Student: The target is a stress protein from Pseudomonadota, possibly a single domain of it: MLQHYVFIKYQDHTPADHIDTFIEKMQALKDRIEEIKTLHIGRDELKEARSWDLILDMQFASIEDLRRYQVHPEHQAIMAFNDPHVADVGAIDFGQ

The starting binder is a nanobody, numbered sequentially like the target: QVKLQESGGGLVQPGGSLRLSCASSVPVSSLWFMGWYRQAPGKQRELVAGITDDGSTIYADSVKGRFTISRDDAKNTVFLQMNSLTTEDTAVYYCNAQRYEGPRLRFYWGQGTQVTVSS

In silico complex, binder last:
């Protein structure tokens, strides 16, 4: 199993409904992309200077399956939707 | 900064063909992904076709078998051959490039080229 973590920071003044819509779109992907084995999405509650805004916690069977997910047309559409509001991204990938 | 210039759009009858071109200001081989999205009036922008840096191609289900994406690394250009066009293919087609800049995958867009399929 491959663990895939993504941290997202949004630009100032990003509408709250944009982030809500992004979460809904990502949750719907779980049912449409079989490579996604698990999906958990967390929203930051502390809102400190060091805090990110959102975490995606995902598992895949392999690096190959992660790459199939990354280029999947439905995931691509969500990335295109989200990109204009993103300020920063962190990611880590490792085997379990 | 990646700059993209589309060409090749136009008016065509159903069953016809068009070829779109997108020239990149940077080597296409330096981009993680390059391809085409489209947007019809009142709809969201959707992926049509793409090529990754390793040469793999991706197509939306609605265009498989009719559209072919290719790239010419010497010309820094990506092509979309569109065959068997229907009125459902009418949209503005946007060239898209995706490049890692540090940890972030950045999206770059062309200005768009109109494709109209009408009898």
């Amino acid at each position: 199993m491959l663990q895939h973590y993504v941290f997202i920071k949004y630009q100032d003044h990003t509408p709250a409904d944009h982030i809500d819509t992004f979460i809904e779109k990502m949750q719907a992907l779980k049912d449409r992309i079989e490579e996604i084995k698990t999906l958990h999405i967390g929203r930051d509650e502390l809102k400190e200077a060091r805090s990110w805004d959102l975490i995606l916690d995902m598992q895949f069977a392999s690096i190959e399956d992660l790459r199939r997910y990354q280029v999947h047309p439905e995931h691509q559409a969500i990335m295109a939707f989200n990109d204009p509001h993103v300020a920063d991204v962190g990611a880590i990938d490792f085997g379990q | 900064q990646v700059k993209l210039q589309e060409s090749g759009g136009g008016l065509v009858q159903p069953g016809g063909s068009l070829r779109l071109s997108c020239a990149s200001s940077v080597p296409v081989s330096s981009l993680w992904f390059m391809g085409w999205y489209r947007q019809a009036p009142g709809k969201q922008r959707e992926l049509v076709a793409g090529i990754t840096d390793d040469g793999s191609t991706i197509y939306a289900d609605s265009v498989k078998g009719r559209f072919t994406i290719s790239r010419d690394d010497a010309k820094n250009t990506v092509f979309l051959q569109m065959n068997s066009l229907t009125t459902e293919d009418t949209a503005v087609y946007y060239c898209n490039a995706q490049r890692y800049e540090g940890p972030r995958l950045r999206f770059y867009w062309g200005q768009g080229t109109q494709v109209t399929v009408s009898s």

Tutor: All the structures and binding effects we discuss are computed predictions, not measurements.

Student: The first step changes the binder from W to S at position 32 and R to F at position 104. Is predicted binding tighter or looser?

Tutor: Looser, so the start remains the working design. The binder's W32, in CDR1, rests against target Q70 and V71. Its R104, in CDR3, forms a salt bridge with target D83 and hydrogen bonds to the backbone there and at V86. The replacements remove a broad ring and a positive charge, but the variant has no reliable pose to show which matters.

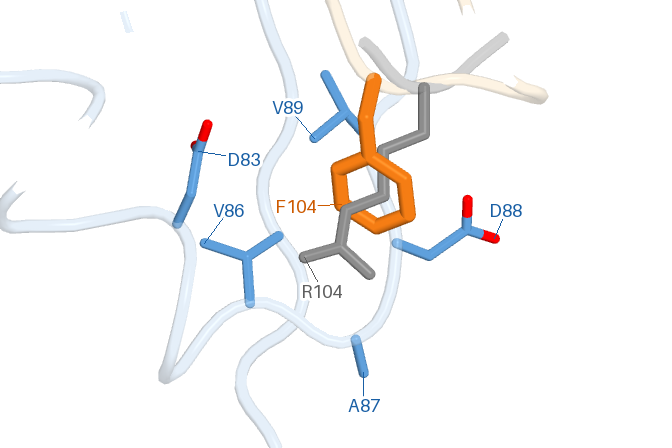
R to F at binder position 104 near target D83 and V86, with the old side chain gray, the new one orange and target residues blue. In every panel, a dashed line is a polar contact in that particular model; a bond that most other predictions lack is treated as absent in the text.

Student: Do F to M at position 33 and Y to W at position 59 favour binding or disfavour it?

Tutor: Neither, the predictions suggest, so neither is kept. Binder M33 preserves the ring's contact with target Q76 and reaches V71 too. Position 59, in CDR2, only grazes target P73 either way, while binder I58 loses its contact there. Gain and loss may cancel.

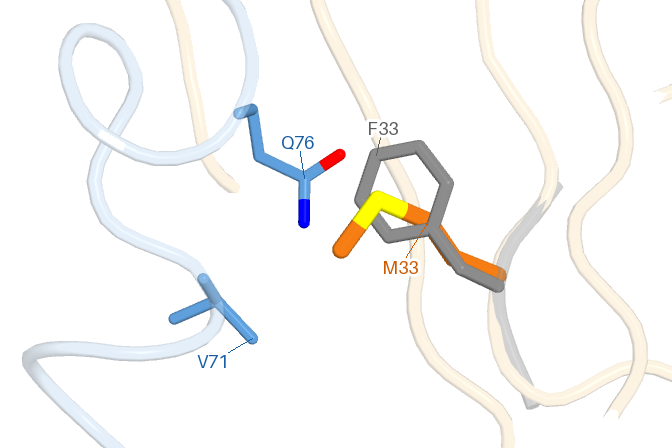
F to M at binder position 33, with target V71 and Q76.

Student: With W to Y at position 32 and I to N at position 58, is the variant predicted to bind less well than the working design?

Tutor: Yes, far less well, and it is dropped. Binder W32 and I58 both cover target V71, and I58 also meets P73. Smaller or more polar side chains may suit that nonpolar patch poorly, though no dependable pose confirms it.

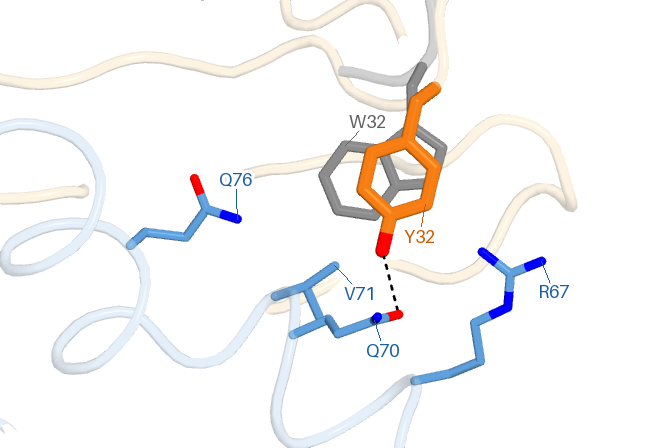
W to Y at binder position 32, with target R67, Q70, V71 and Q76.

Student: Tighter or looser after F to L at position 107?

Tutor: Looser in the prediction, so F stays. This CDR3 ring lies against M79, A80 and D83 on a target helix. The variant's pose is uncertain, but since the replacement comes alone, I infer that a smaller hydrophobic side chain covers this surface inadequately.

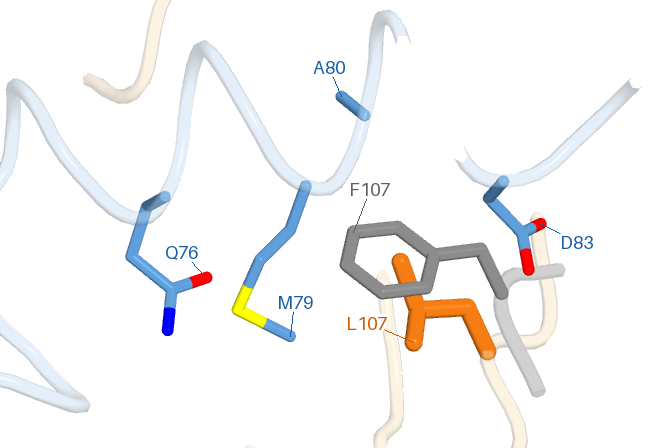
F to L at binder position 107, with target Q76, M79, A80 and D83.

Student: Do T to L at position 52 and I to D at position 58 favour binding or disfavour it?

Tutor: They are predicted to favour it, and both enter the working design. In CDR2, T52 hardly reaches target V71, whereas the longer L52 lies against R67, Q70 and V71. Binder D58 keeps the contacts with target V71 and P73 and adds H72. Binder W32 trades target V71 for M79, and framework Y37 loses some contact. Fuller coverage by leucine is plausible, but the pair shares the credit.

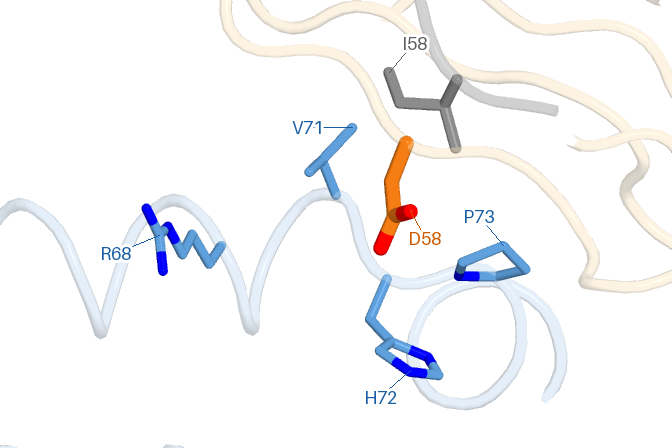
I to D at binder position 58, with target R68, V71, H72 and P73.

Student: With P to R at position 103, does the variant bind less well?

Tutor: No, it is predicted to bind better, and R103 is carried forward. The CDR3 proline only brushes D88 and V89 on a target strand. Arginine makes a salt bridge with target D88 and a hydrogen bond to the V89 backbone. Its reach and charge probably outweigh binder Y37's lost bond to the target Q76 backbone.

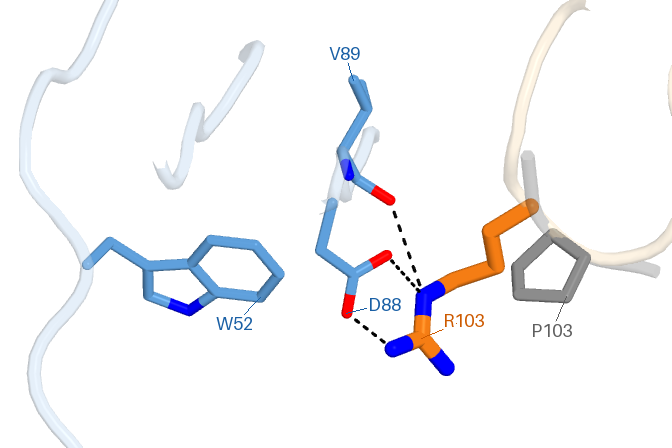
P to R at binder position 103, with target W52, D88 and V89.

Student: Tighter or looser after R to W at position 104 and L to M at position 105?

Tutor: Much looser, as modelled, so both are discarded. Binder W104 leans on target D88, giving up arginine's salt bridge to D83 and its hold on V86. Position 105 stays marginal to the interface. The bulky ring is the likelier cause, though it isn't isolated.

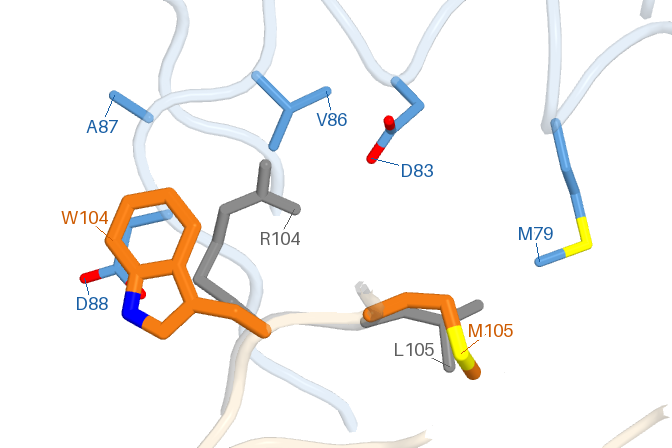
R to W at binder position 104 and L to M at position 105, with target M79, D83, V86 and D88.

Student: Do D to I at position 58 and Q to S at position 98 favour binding or disfavour it?

Tutor: They favour it in the prediction, giving a new working design with a shifted pose. The restored I58 lies against target R67 and R68 instead of V71, H72 and P73. In CDR3, S98 loses glutamine's hydrogen bond to target Q76 and has no stable partner. Binder W32 leaves target M79 for R67 and V71, and Y37 bonds to the V71 backbone. The shorter serine may allow a better seating, but the effects can't be separated.

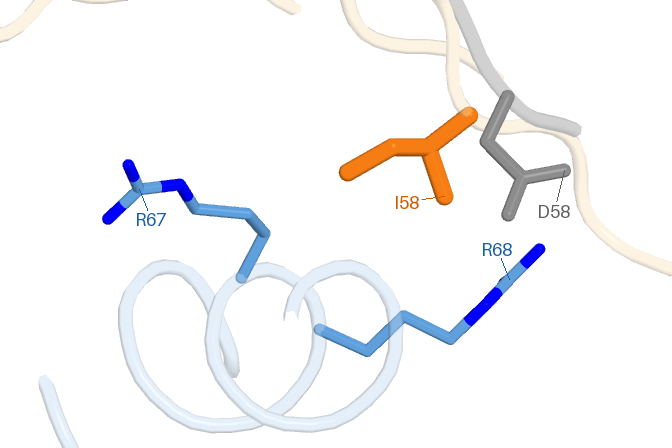
D to I at binder position 58, with target R67 and R68 and the old binder laid onto the new pose.

Student: With Y to P at position 59 and F to L at position 107, does the variant bind less well?

Tutor: Yes, less well by prediction, so neither stays. Binder position 59 keeps its backbone hydrogen bond to target R68. But F107 now spans target V71, Q76 and M79, and leucine holds only Q76. That fits leucine's earlier result alone, although proline may contribute.

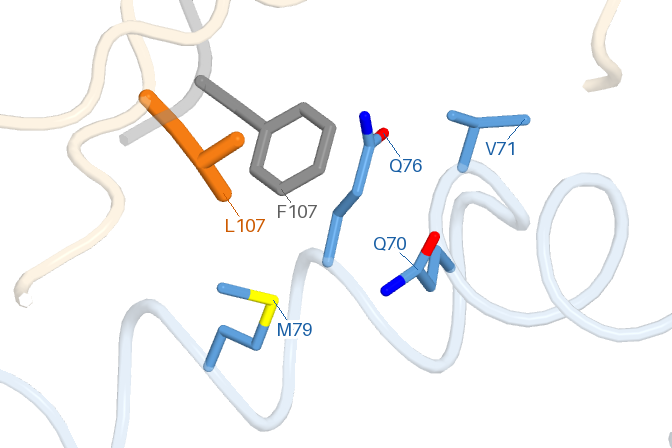
F to L at binder position 107, with target Q70, V71, Q76 and M79.

Student: Tighter or looser after R to I at position 104?

Tutor: Neither, really, in the prediction, and R104 is retained. Isoleucine gives up the salt bridge to target D83 and the bond to the V86 backbone, yet nestles against both residues. Close packing can apparently stand in for the charge here.

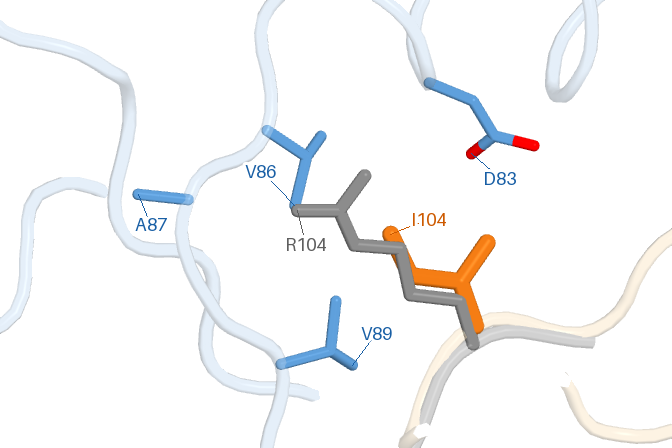
R to I at binder position 104, with target D83, V86, A87 and V89.

Student: Do F to V at position 33 and Y to K at position 59 favour binding or disfavour it?

Tutor: They are expected to disfavour it and are set aside. Binder V33 still touches target V71, and K59 keeps the backbone bond to target R68. However, binder W32 and F107 both lose V71. Perhaps F33 supports those rings, or lysine sits badly near the positive R68.

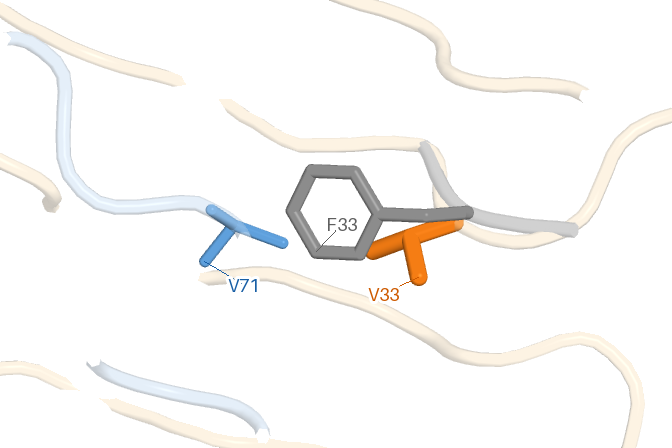
F to V at binder position 33, with target V71.

Student: With L to F at position 52 and R to H at position 106, does the variant bind less well?

Tutor: No, it is modelled to bind about as well, and the working design stands. Binder F52 adds target V71 to leucine's contact with R67. Binder D54 and S56 gain polar bonds to that arginine while W32 and I58 lose it. In CDR3, H106 swaps a salt bridge with target D83 for a hydrogen bond. It looks like an even trade.

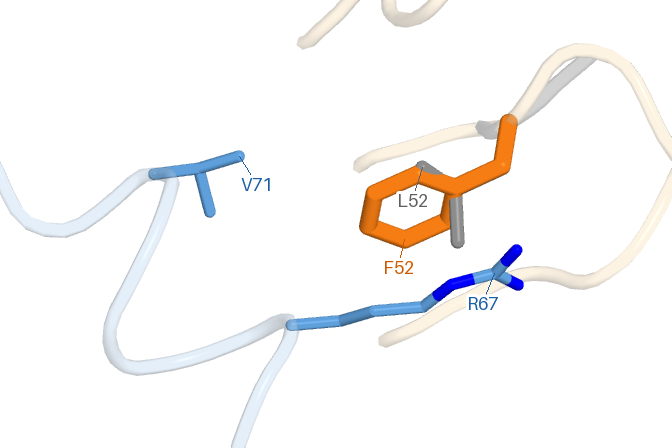
L to F at binder position 52, with target R67 and V71.

Student: Tighter or looser after L to W at position 52?

Tutor: Predicted binding hardly moves, so L52 stays. Tryptophan also reaches target V71, and target R67 again exchanges binder W32 and I58 for D54 and S56. Binder Y59 loses its bond to target R68. Extra bulk seems to rearrange contacts without a net gain.

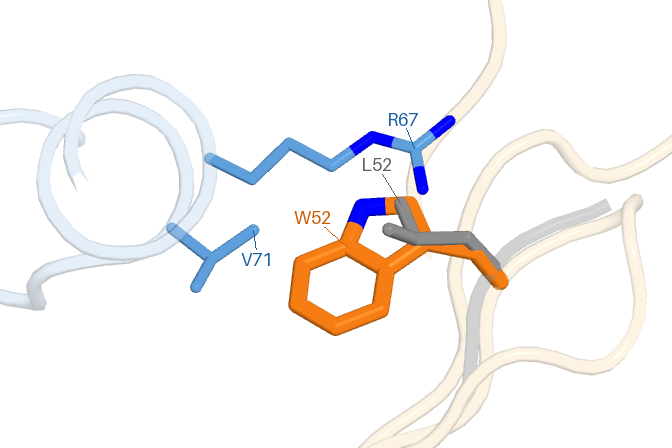
L to W at binder position 52, with target R67 and V71.

Student: Do R to Y at position 103 and F to I at position 107 favour binding or disfavour it?

Tutor: They strongly disfavour it in the prediction, and neither is kept. Binder Y103 merely skims target D88 and V89, losing the salt bridge and backbone bond. Binder I107 keeps target Q76 but not V71 or M79. Both positions mattered when changed alone, so both probably contribute.

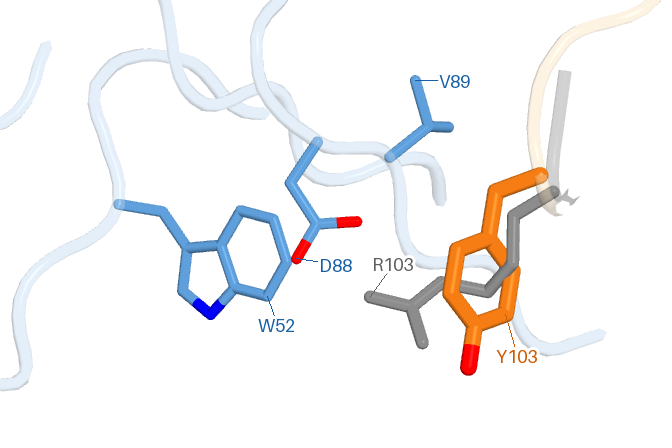
R to Y at binder position 103, with target W52, D88 and V89.

Student: With N to Y at position 96 and R to F at position 104, does the variant bind less well?

Tutor: Yes, far less well as computed, so it is dropped. Binder N96, at the base of CDR3, hydrogen bonds to target Q76, and R104 engages target D83 and V86. Rings might crowd either site, but without a trustworthy pose, contacts can't explain the result.

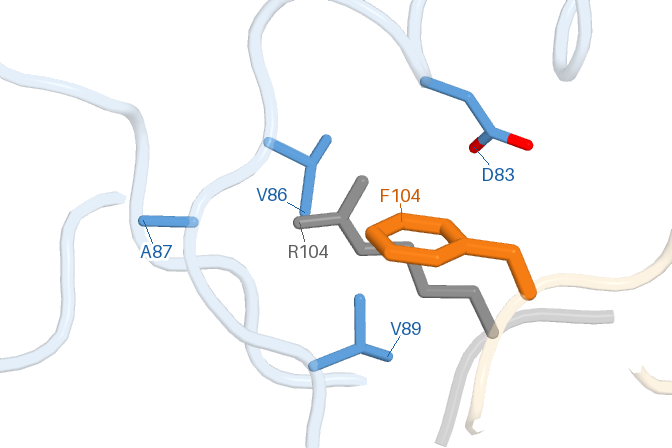
R to F at binder position 104, with target D83, V86, A87 and V89.

Student: Tighter or looser after W to Y at position 32 and I to T at position 58?

Tutor: Looser, by prediction, and the working design is unchanged. Binder Y32 hydrogen bonds to target R67 and Q70 but loses V71, as does F107. Binder T58 leaves target R67 and scarcely meets R68. Binder D53 and D54 gain salt bridges to target R67, yet these apparently don't repay the lost packing.

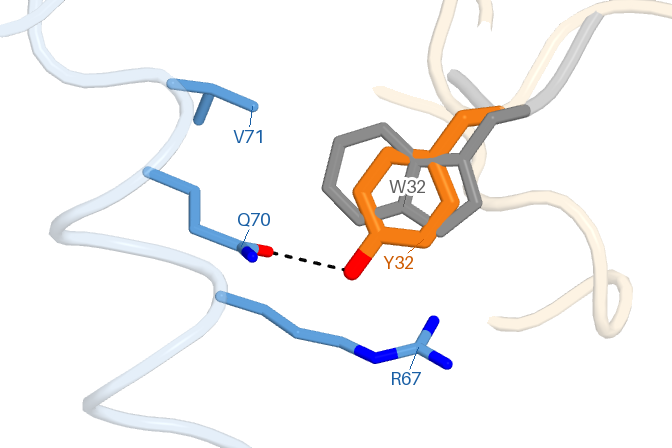
W to Y at binder position 32, with target R67, Q70 and V71.

Student: Do R to E at position 104 and L to Y at position 105 favour binding or disfavour it?

Tutor: They are predicted to disfavour it heavily, so both are discarded. Binder Y105 settles against target M79, but E104 finds no lasting partner, and binder R106 also loses its salt bridge to target D83. Repulsion between glutamate and that aspartate is a likely cause.

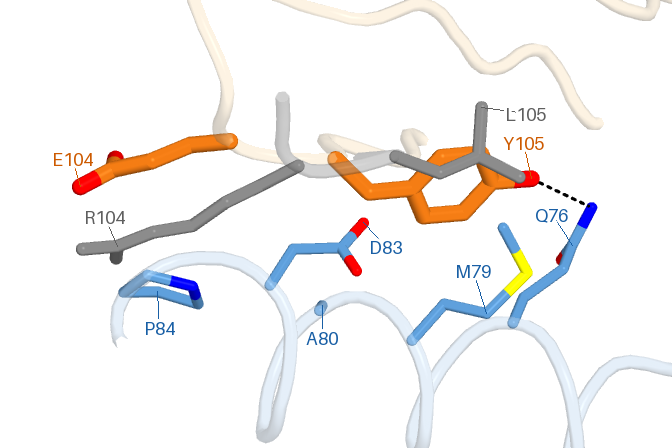
R to E at binder position 104 and L to Y at position 105, with target Q76, M79, A80 and D83 and the old binder laid onto the new pose.

Student: Which design is best overall?

Tutor: The one carrying T to L at position 52, Q to S at position 98 and P to R at position 103. It is predicted to bind far better than the start, with a confidently modelled interface: QVKLQESGGGLVQPGGSLRLSCASSVPVSSLWFMGWYRQAPGKQRELVAGILDDGSTIYADSVKGRFTISRDDAKNTVFLQMNSLTTEDTAVYYCNASRYEGRRLRFYWGQGTQVTVSS

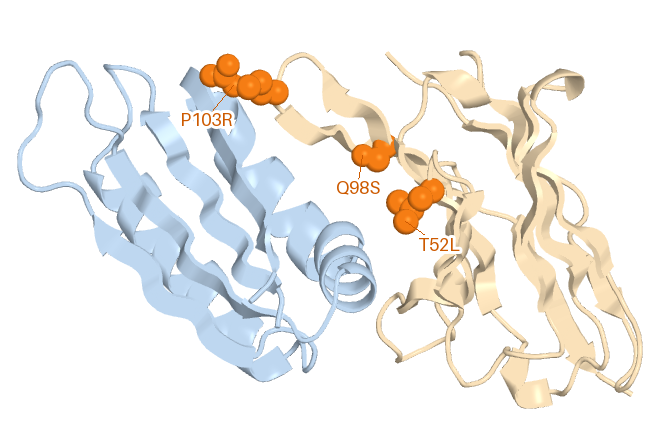
The whole final complex, with the target pale blue, the binder pale orange and side chains that differ from the start as orange spheres.

Student: What does this target want from a binder?

Tutor: The predictions favour hydrophobic coverage of its helical surface. Binder W32, F33 and F107 gather around target V71, with F107 extending to Q76 and M79, while L52 and I58 lie against target R67. Binder Y37 and N96 supply hydrogen bonds to target Q76, and a small serine at 98 accompanies the preferred pose.

For the target's acidic residues, the predictions favour arginine at binder position 103, facing D88, and support arginines at 104 and 106, facing D83. Isoleucine serves about as well at 104, and rings at 52 bring no net gain.

Avoid shrinking F107. Be wary, too, of smaller residues at 32, tyrosine at 103, and aromatic or acidic residues at 104, though these fared poorly only in paired replacements.